The target is a DUF6878 domain-containing protein from Alphaproteobacteria. Its binding site combines a helix near the N-terminus, rich in methionine and aromatic side chains, with a second helix and several loops.

Target sequence: MTDATQPALDMAAIMQRFSQWEADAAKLVPENKARLFARLASAGITLVTVTFDGYGDSGQIEDVAAFIGDQPAELSGGAVEVRMLDYGAGQPVANYLSASEAIENLAYDLLRQTHCGWENNDGAYGEFTFDVTAGTITLDYNERFTSSENHAHEW

The starting design, a 68-residue minibinder: MSRREVFEELKEELPPEGRRYAEAAYPLSGELDAEEFDEFARRLPDRFSPRMYRMLRRMFEALIEANR

Binder helix 2 lies against target F18, W21, Y87 and R112, while helix 3 and the loop after it cover target M11, I14, M15 and F18. All structures and binding outcomes here are predictions, with no measured affinities behind them. Each variant is made from the reference, the best design so far, and compared with it.

## Variant 1

Q: What does E36R+R51K do to the starting design?

A: It is predicted to impair binding greatly. Binder E36, in helix 3, rests on target L9, and binder R51, in helix 4, grazes target D57 and S58. The variant has no reliable placement, so its contacts are unknown. The charge reversal is the bigger chemical change, but either mutation could be responsible.

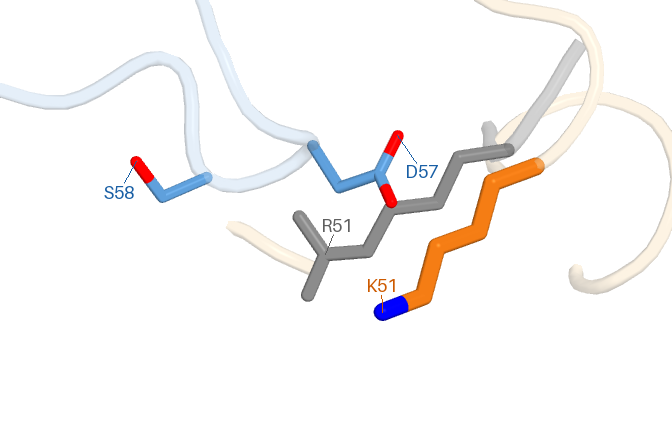
R51K laid onto the reference pose, with the old side chain gray, the new one orange, and target D57 and S58 blue. Throughout, dashed lines are the polar contacts of just the one model drawn; some don't hold up in repeat predictions, and the text doesn't count them.

## Variant 2

Q: How does L28F+F48A fare?

A: Predicted binding is severely impaired. Binder L28, in helix 2, leans on target Y87, while binder loop residue F48 only brushes target N120. The new complex is too uncertain to read. A ring at 28 might crowd its neighbours, or losing the ring at 48 might loosen the binder's loop.

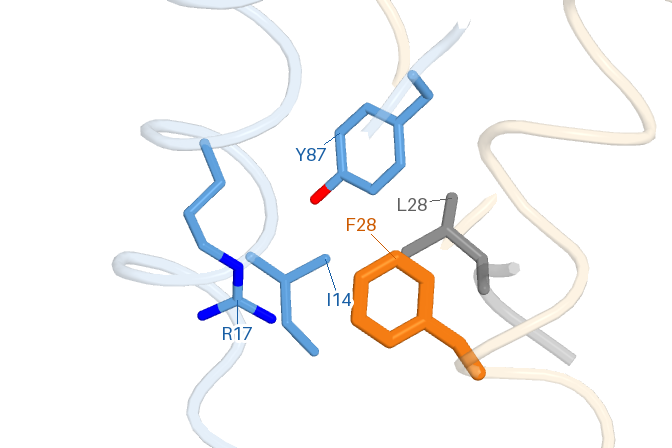
L28F with target I14, R17 and Y87.

## Variant 3

Q: What follows from E36G, in helix 3?

A: Predicted binding is essentially unchanged. Glycine gives up the contact with target L9 and just reaches target M11. Elsewhere, binder E17 gains a salt bridge to target R112, binder L32 meets target I14, and binder Y21 loses its hydrogen bond to target E22. Either these changes offset each other or the side chain at 36 contributes little. The reference stays.

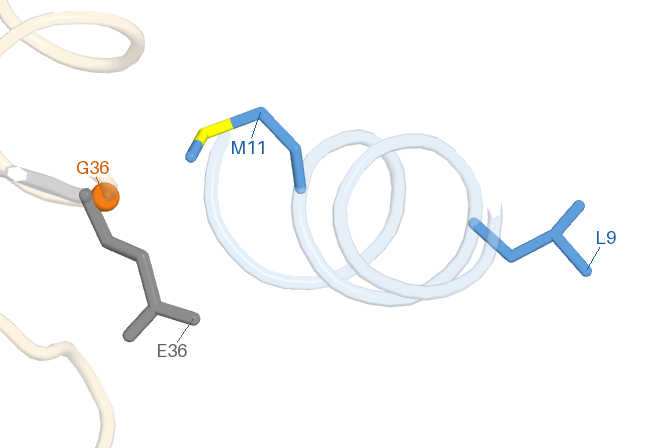
E36G with target L9 and M11.

## Variant 4

Q: What happens with Y21T, in helix 2?

A: This mutation is predicted to impair binding. The tyrosine lies against target F18 and hydrogen-bonds to target E22, whereas the threonine variant cannot be placed with confidence. Variant 3 loses that hydrogen bond at no net cost, so the likelier problem is the missing ring, or threonine's poorer fit in a helix.

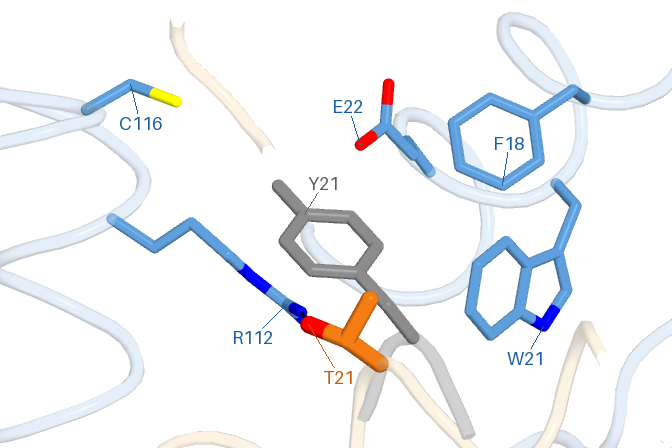
Y21T with target F18, W21, E22, R112 and C116.

## Variant 5

Q: How does E39Q+D46P compare with the reference?

A: It is predicted to impair binding sharply. Binder E39, in helix 3, contacts target M11, and binder loop residue D46 shares a backbone hydrogen bond with target G117. No dependable pose emerges for the variant. Proline restricts the backbone and lacks an amide hydrogen, so it may disrupt the loop, though its effect is not separated from that of E39Q.

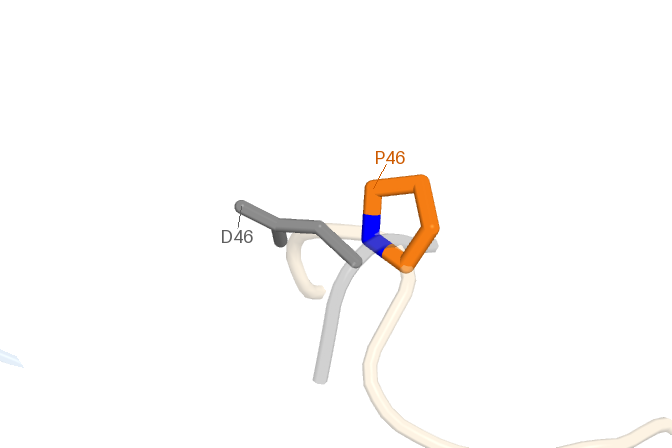
D46P, with no target residue near enough to draw.

## Variant 6

Q: What about E39V+R47Y?

A: The pair is predicted to impair binding greatly. In the reference, binder E39 touches target M11, while binder loop residue R47 lies on target C116 and forms a salt bridge with target E22. The new contacts are uncertain. Tyrosine cannot replace the positive charge, and valine suits helices less well than glutamate, so both may contribute.

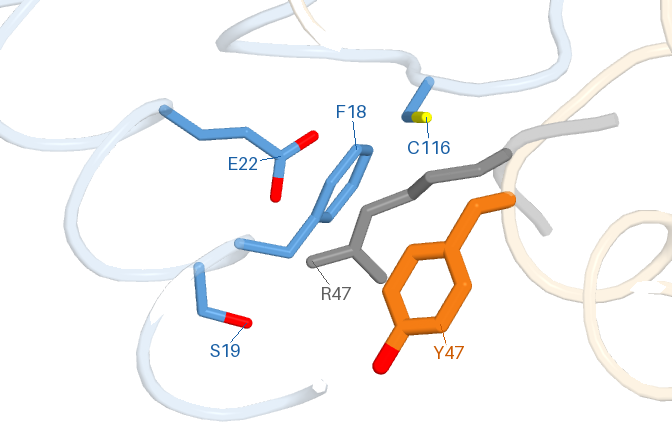
R47Y laid onto the reference pose, with target F18, S19, E22 and C116.

## Variant 7

Q: What is the effect of E36D?

A: Predicted binding stays about level, and the reference is kept. The shorter acid still reaches target L9, although binder R20 loses contact with target W21. Together with the glycine variant, this suggests that position 36 needs no precise fit.

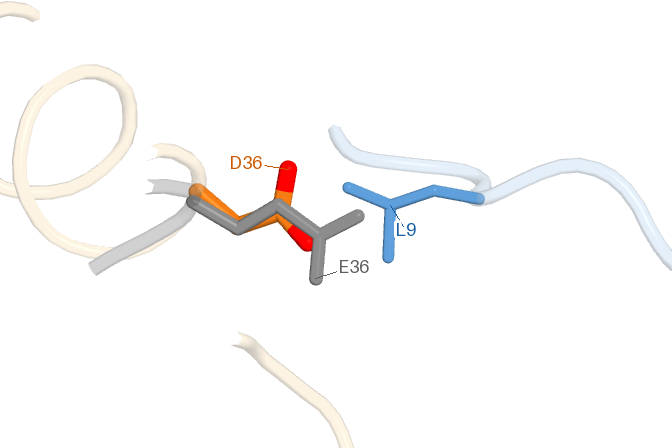
E36D with target L9.

## Variant 8

Q: What does F40A, in helix 3, do?

A: This single mutation is predicted to impair binding severely. The phenylalanine nestles among target M11, I14, M15 and F18, and without it the binder finds no convincing pose. Flexible methionines and other nonpolar side chains fit well around a ring, and alanine's methyl group probably leaves this patch unfilled.

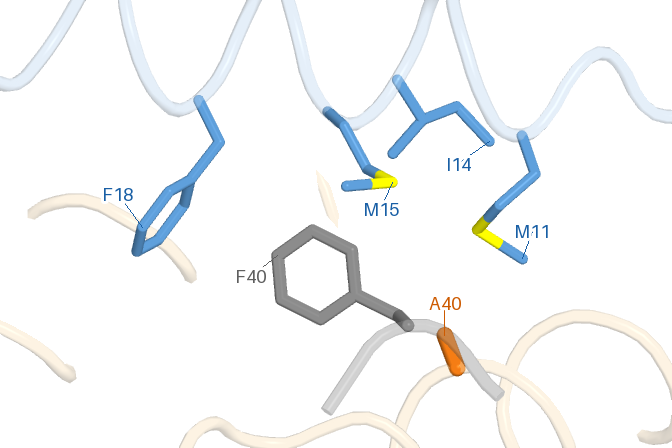
F40A laid onto the reference pose, with target M11, I14, M15 and F18.

## Variant 9

Q: How does the design respond to L28R+F40D?

A: Predicted binding is greatly impaired. Binder L28 on target Y87 and binder F40 on the patch around target M15 both become charged, and the resulting placement is unreliable. Burying aspartate among nonpolar groups is costly, and variant 8 suggests that losing the ring would be enough. The part played by L28R is unknown.

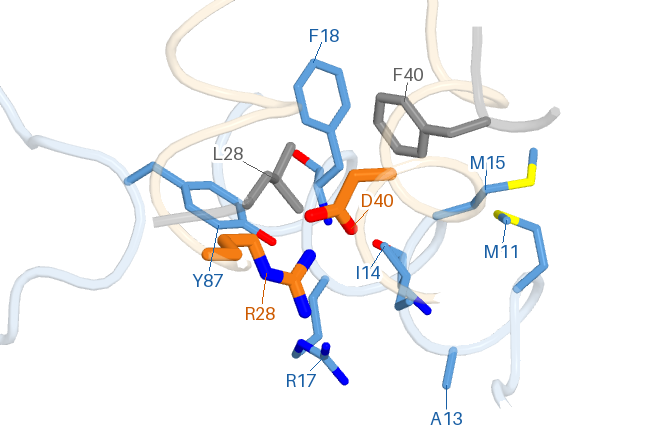
L28R+F40D laid onto the reference pose, with target residues including M11, I14, M15, F18 and Y87.

## Variant 10

Q: What does A24V, in helix 2, do?

A: It is predicted to improve binding greatly, and the variant becomes the reference. Valine touches the same target residues as alanine, F18, W21 and Y87, but its extra methyl groups probably fill the space between these rings more snugly.

Nearby, binder P15 now meets target S58, and binder E17 gains a salt bridge to target R112 and contact with target W118. The hydrogen bond from binder Y21 to target E22 disappears, again suggesting that it is dispensable.

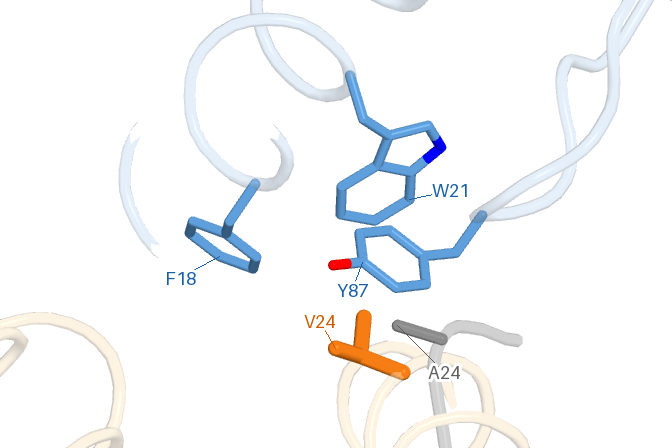
A24V with target F18, W21 and Y87.

## Variant 11

Q: With V24 in place, how does E17D+R47K fare?

A: It is predicted to impair binding, although both charges are conserved. In helix 2, binder D17 keeps the salt bridge to target R112, but trades packing against target W118 and E119 for Y108, and its charge sits near that of target E119. Binder K47 retains target E22 and C116 and adds F18.

Binder Y21 gains contacts with target E22 and R112, while binder P15 leaves target S58 and binder S49 loses a hydrogen bond to target D57. Shorter reach and repulsion at 17 are a plausible cause, but neither mutation is tested alone.

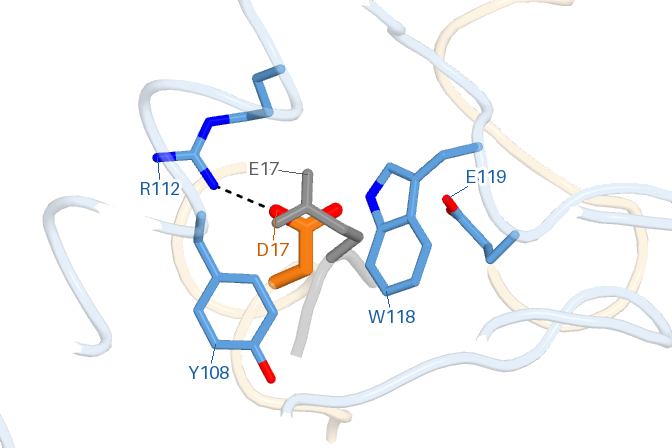
E17D with target Y108, R112, W118 and E119.

## Variant 12

Q: What comes of Y21A+L44W?

A: Together they are predicted to impair binding severely. In this reference, binder Y21 only skims target F18, E22, R112 and C116, while binder loop residue L44 sits against target M15 and F18. The variant's contacts cannot be trusted. Tryptophan may be too large at 44, and removing the ring at 21 may hurt, as variant 4 suggests.

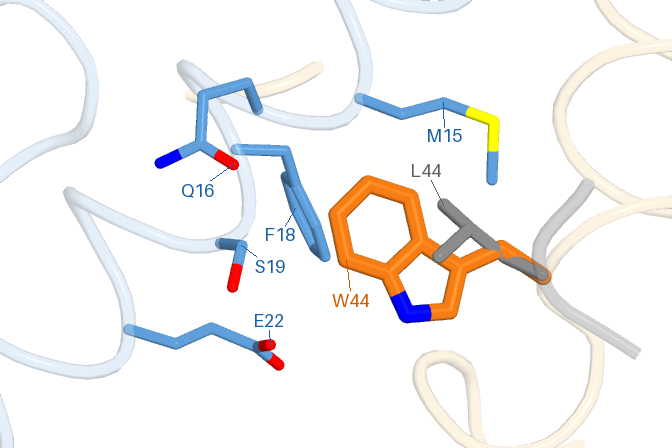
L44W with target M15, Q16, F18, S19 and E22.

## Variant 13

Q: What about A25V+E36Q?

A: The pair is predicted to improve binding, and both mutations join A24V in the reference. Binder position 25, in helix 2, has no lasting target contact before or after. Binder Q36 only grazes target L9 and M11, where glutamate rested on L9, and binder L32 gains contact with target I14. That gain also appears in the neutral variant 3, so the contacts do not clearly explain the result.

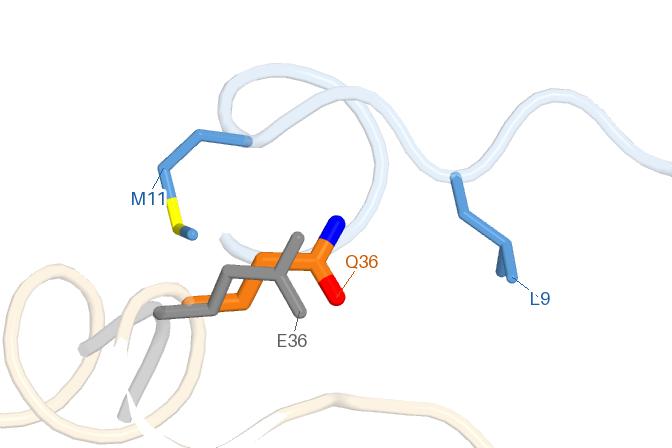
E36Q with target L9 and M11.

## Variant 14

Q: How does R20P+Q36E compare?

A: It is predicted to impair binding. Binder R20, in helix 2, lies against target W21 and R112, and proline keeps only W21. Binder E36 returns to target L9. Although binder Y21 gains packing, binder E17 loses its salt bridge and sits near the like charge of target E119, and binder P16 and L32 leave target Q60 and I14, respectively. Proline may distort the helix, but the reversion at 36 may also matter.

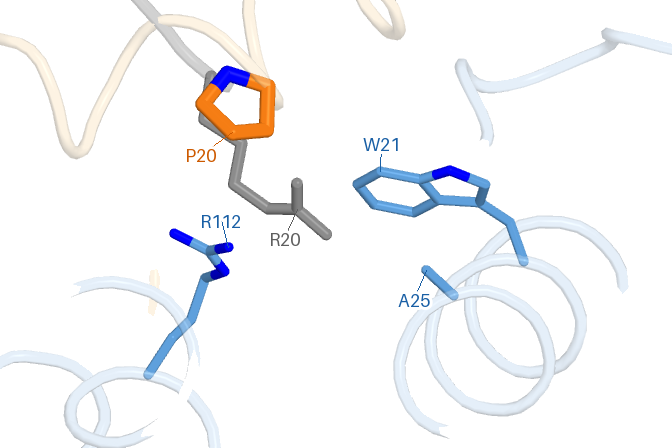
R20P with target W21, A25 and R112.

## Variant 15

Q: What happens with E23F+V24W, both in helix 2?

A: Predicted binding is greatly impaired. Binder E23 brushes target Y87, whereas F23 finds no stable partner. Binder W24 keeps target F18 and W21 but loses Y87, and the whole binder shifts. Its P16, E17 and R20 lose interactions, while its loop residues P45 and D46 engage target C116 and R112. Tryptophan probably overfills the space that valine fits, though E23F may share the blame.

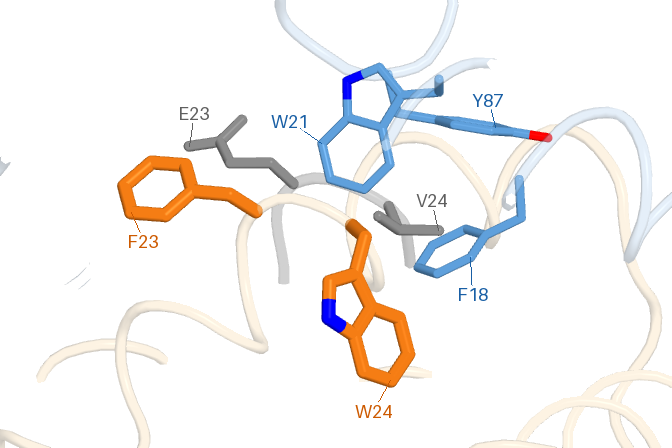
E23F+V24W with target F18, W21 and Y87.

## Variant 16

Q: What follows from K11L+R20Y?

A: This variant is predicted to improve binding and becomes the reference. Binder Y20 lies against target W21 and R112 as arginine did, but no longer puts a positive charge beside R112. An aromatic ring can also interact favorably with both neighbours, which may explain the gain. Binder E17 adds packing against target R112. Binder position 11, in helix 1, has no persistent target contact in either form, though an indirect contribution remains possible.

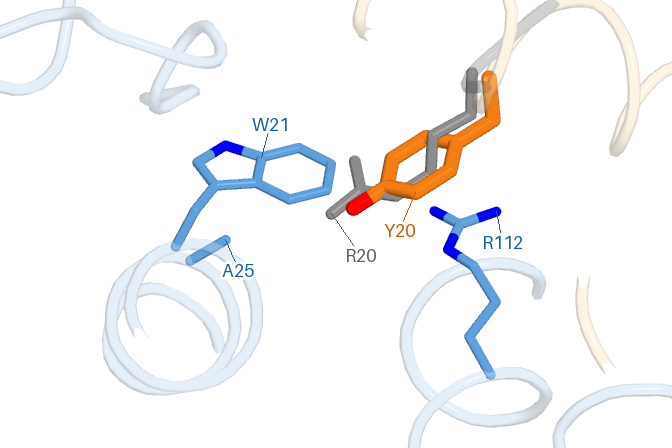
R20Y with target W21, A25 and R112.

## Variant 17

Q: What is the effect of E31D+L44P?

A: The pair is predicted to impair binding sharply. In helix 2, binder E31 forms a salt bridge with target R17 that the shorter aspartate fails to keep. Binder L44 covers target M15 and F18, whereas proline scarcely reaches M15. Binder P16, E17 and L28 also lose contact with target Q60, W118 and Y87, respectively. Lost charge pairing and lost nonpolar packing may both count.

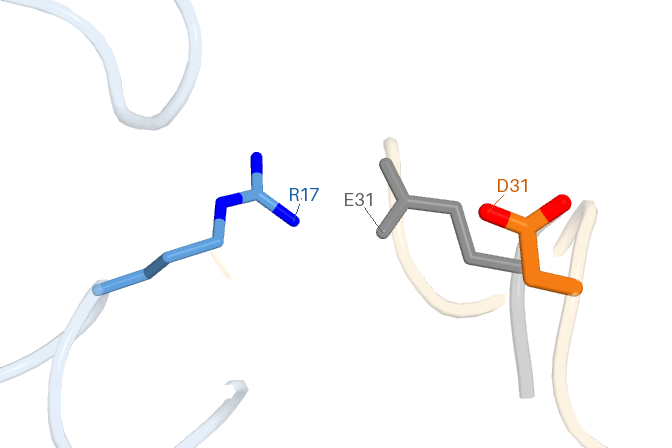
E31D with target R17.

## What the target wants

The best design overall is variant 16, carrying K11L+R20Y+A24V+A25V+E36Q. It is predicted to bind far better than the start, and its interface is modelled with confidence.

Final sequence: MSRREVFEELLEELPPEGRYYAEVVYPLSGELDAEQFDEFARRLPDRFSPRMYRMLRRMFEALIEANR

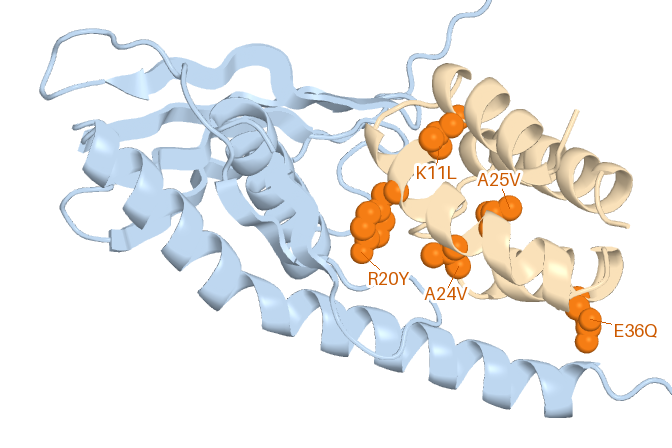
The final complex, with the target pale blue, the binder pale orange, and side chains that differ from the start as orange spheres.

The predictions favor well-sized nonpolar side chains along the target's N-terminal helix. The clearest cases, each isolated by a single mutation, are binder V24 among target F18, W21 and Y87, and binder F40 against target M11, I14, M15 and F18. Tyrosine is also preferred to threonine at binder position 21. Paired mutations suggest, less firmly, leucines at binder positions 28 and 44 and an uncharged aromatic at 20.

Around this core, the favored design pairs long charged side chains with opposite charges: binder E17 with target R112, binder E31 with target R17, and binder R47 with target E22. Binder position 36 accepts several side chains.

The predictions disfavor stripping the ring from binder position 21 or 40. With the caution that these changes come in pairs, they also argue against a charge at 40, tryptophan at 24 or 44, shorter acids at 17 or 31, loss of the positive charge at 47, and proline at 20, 44 or 46.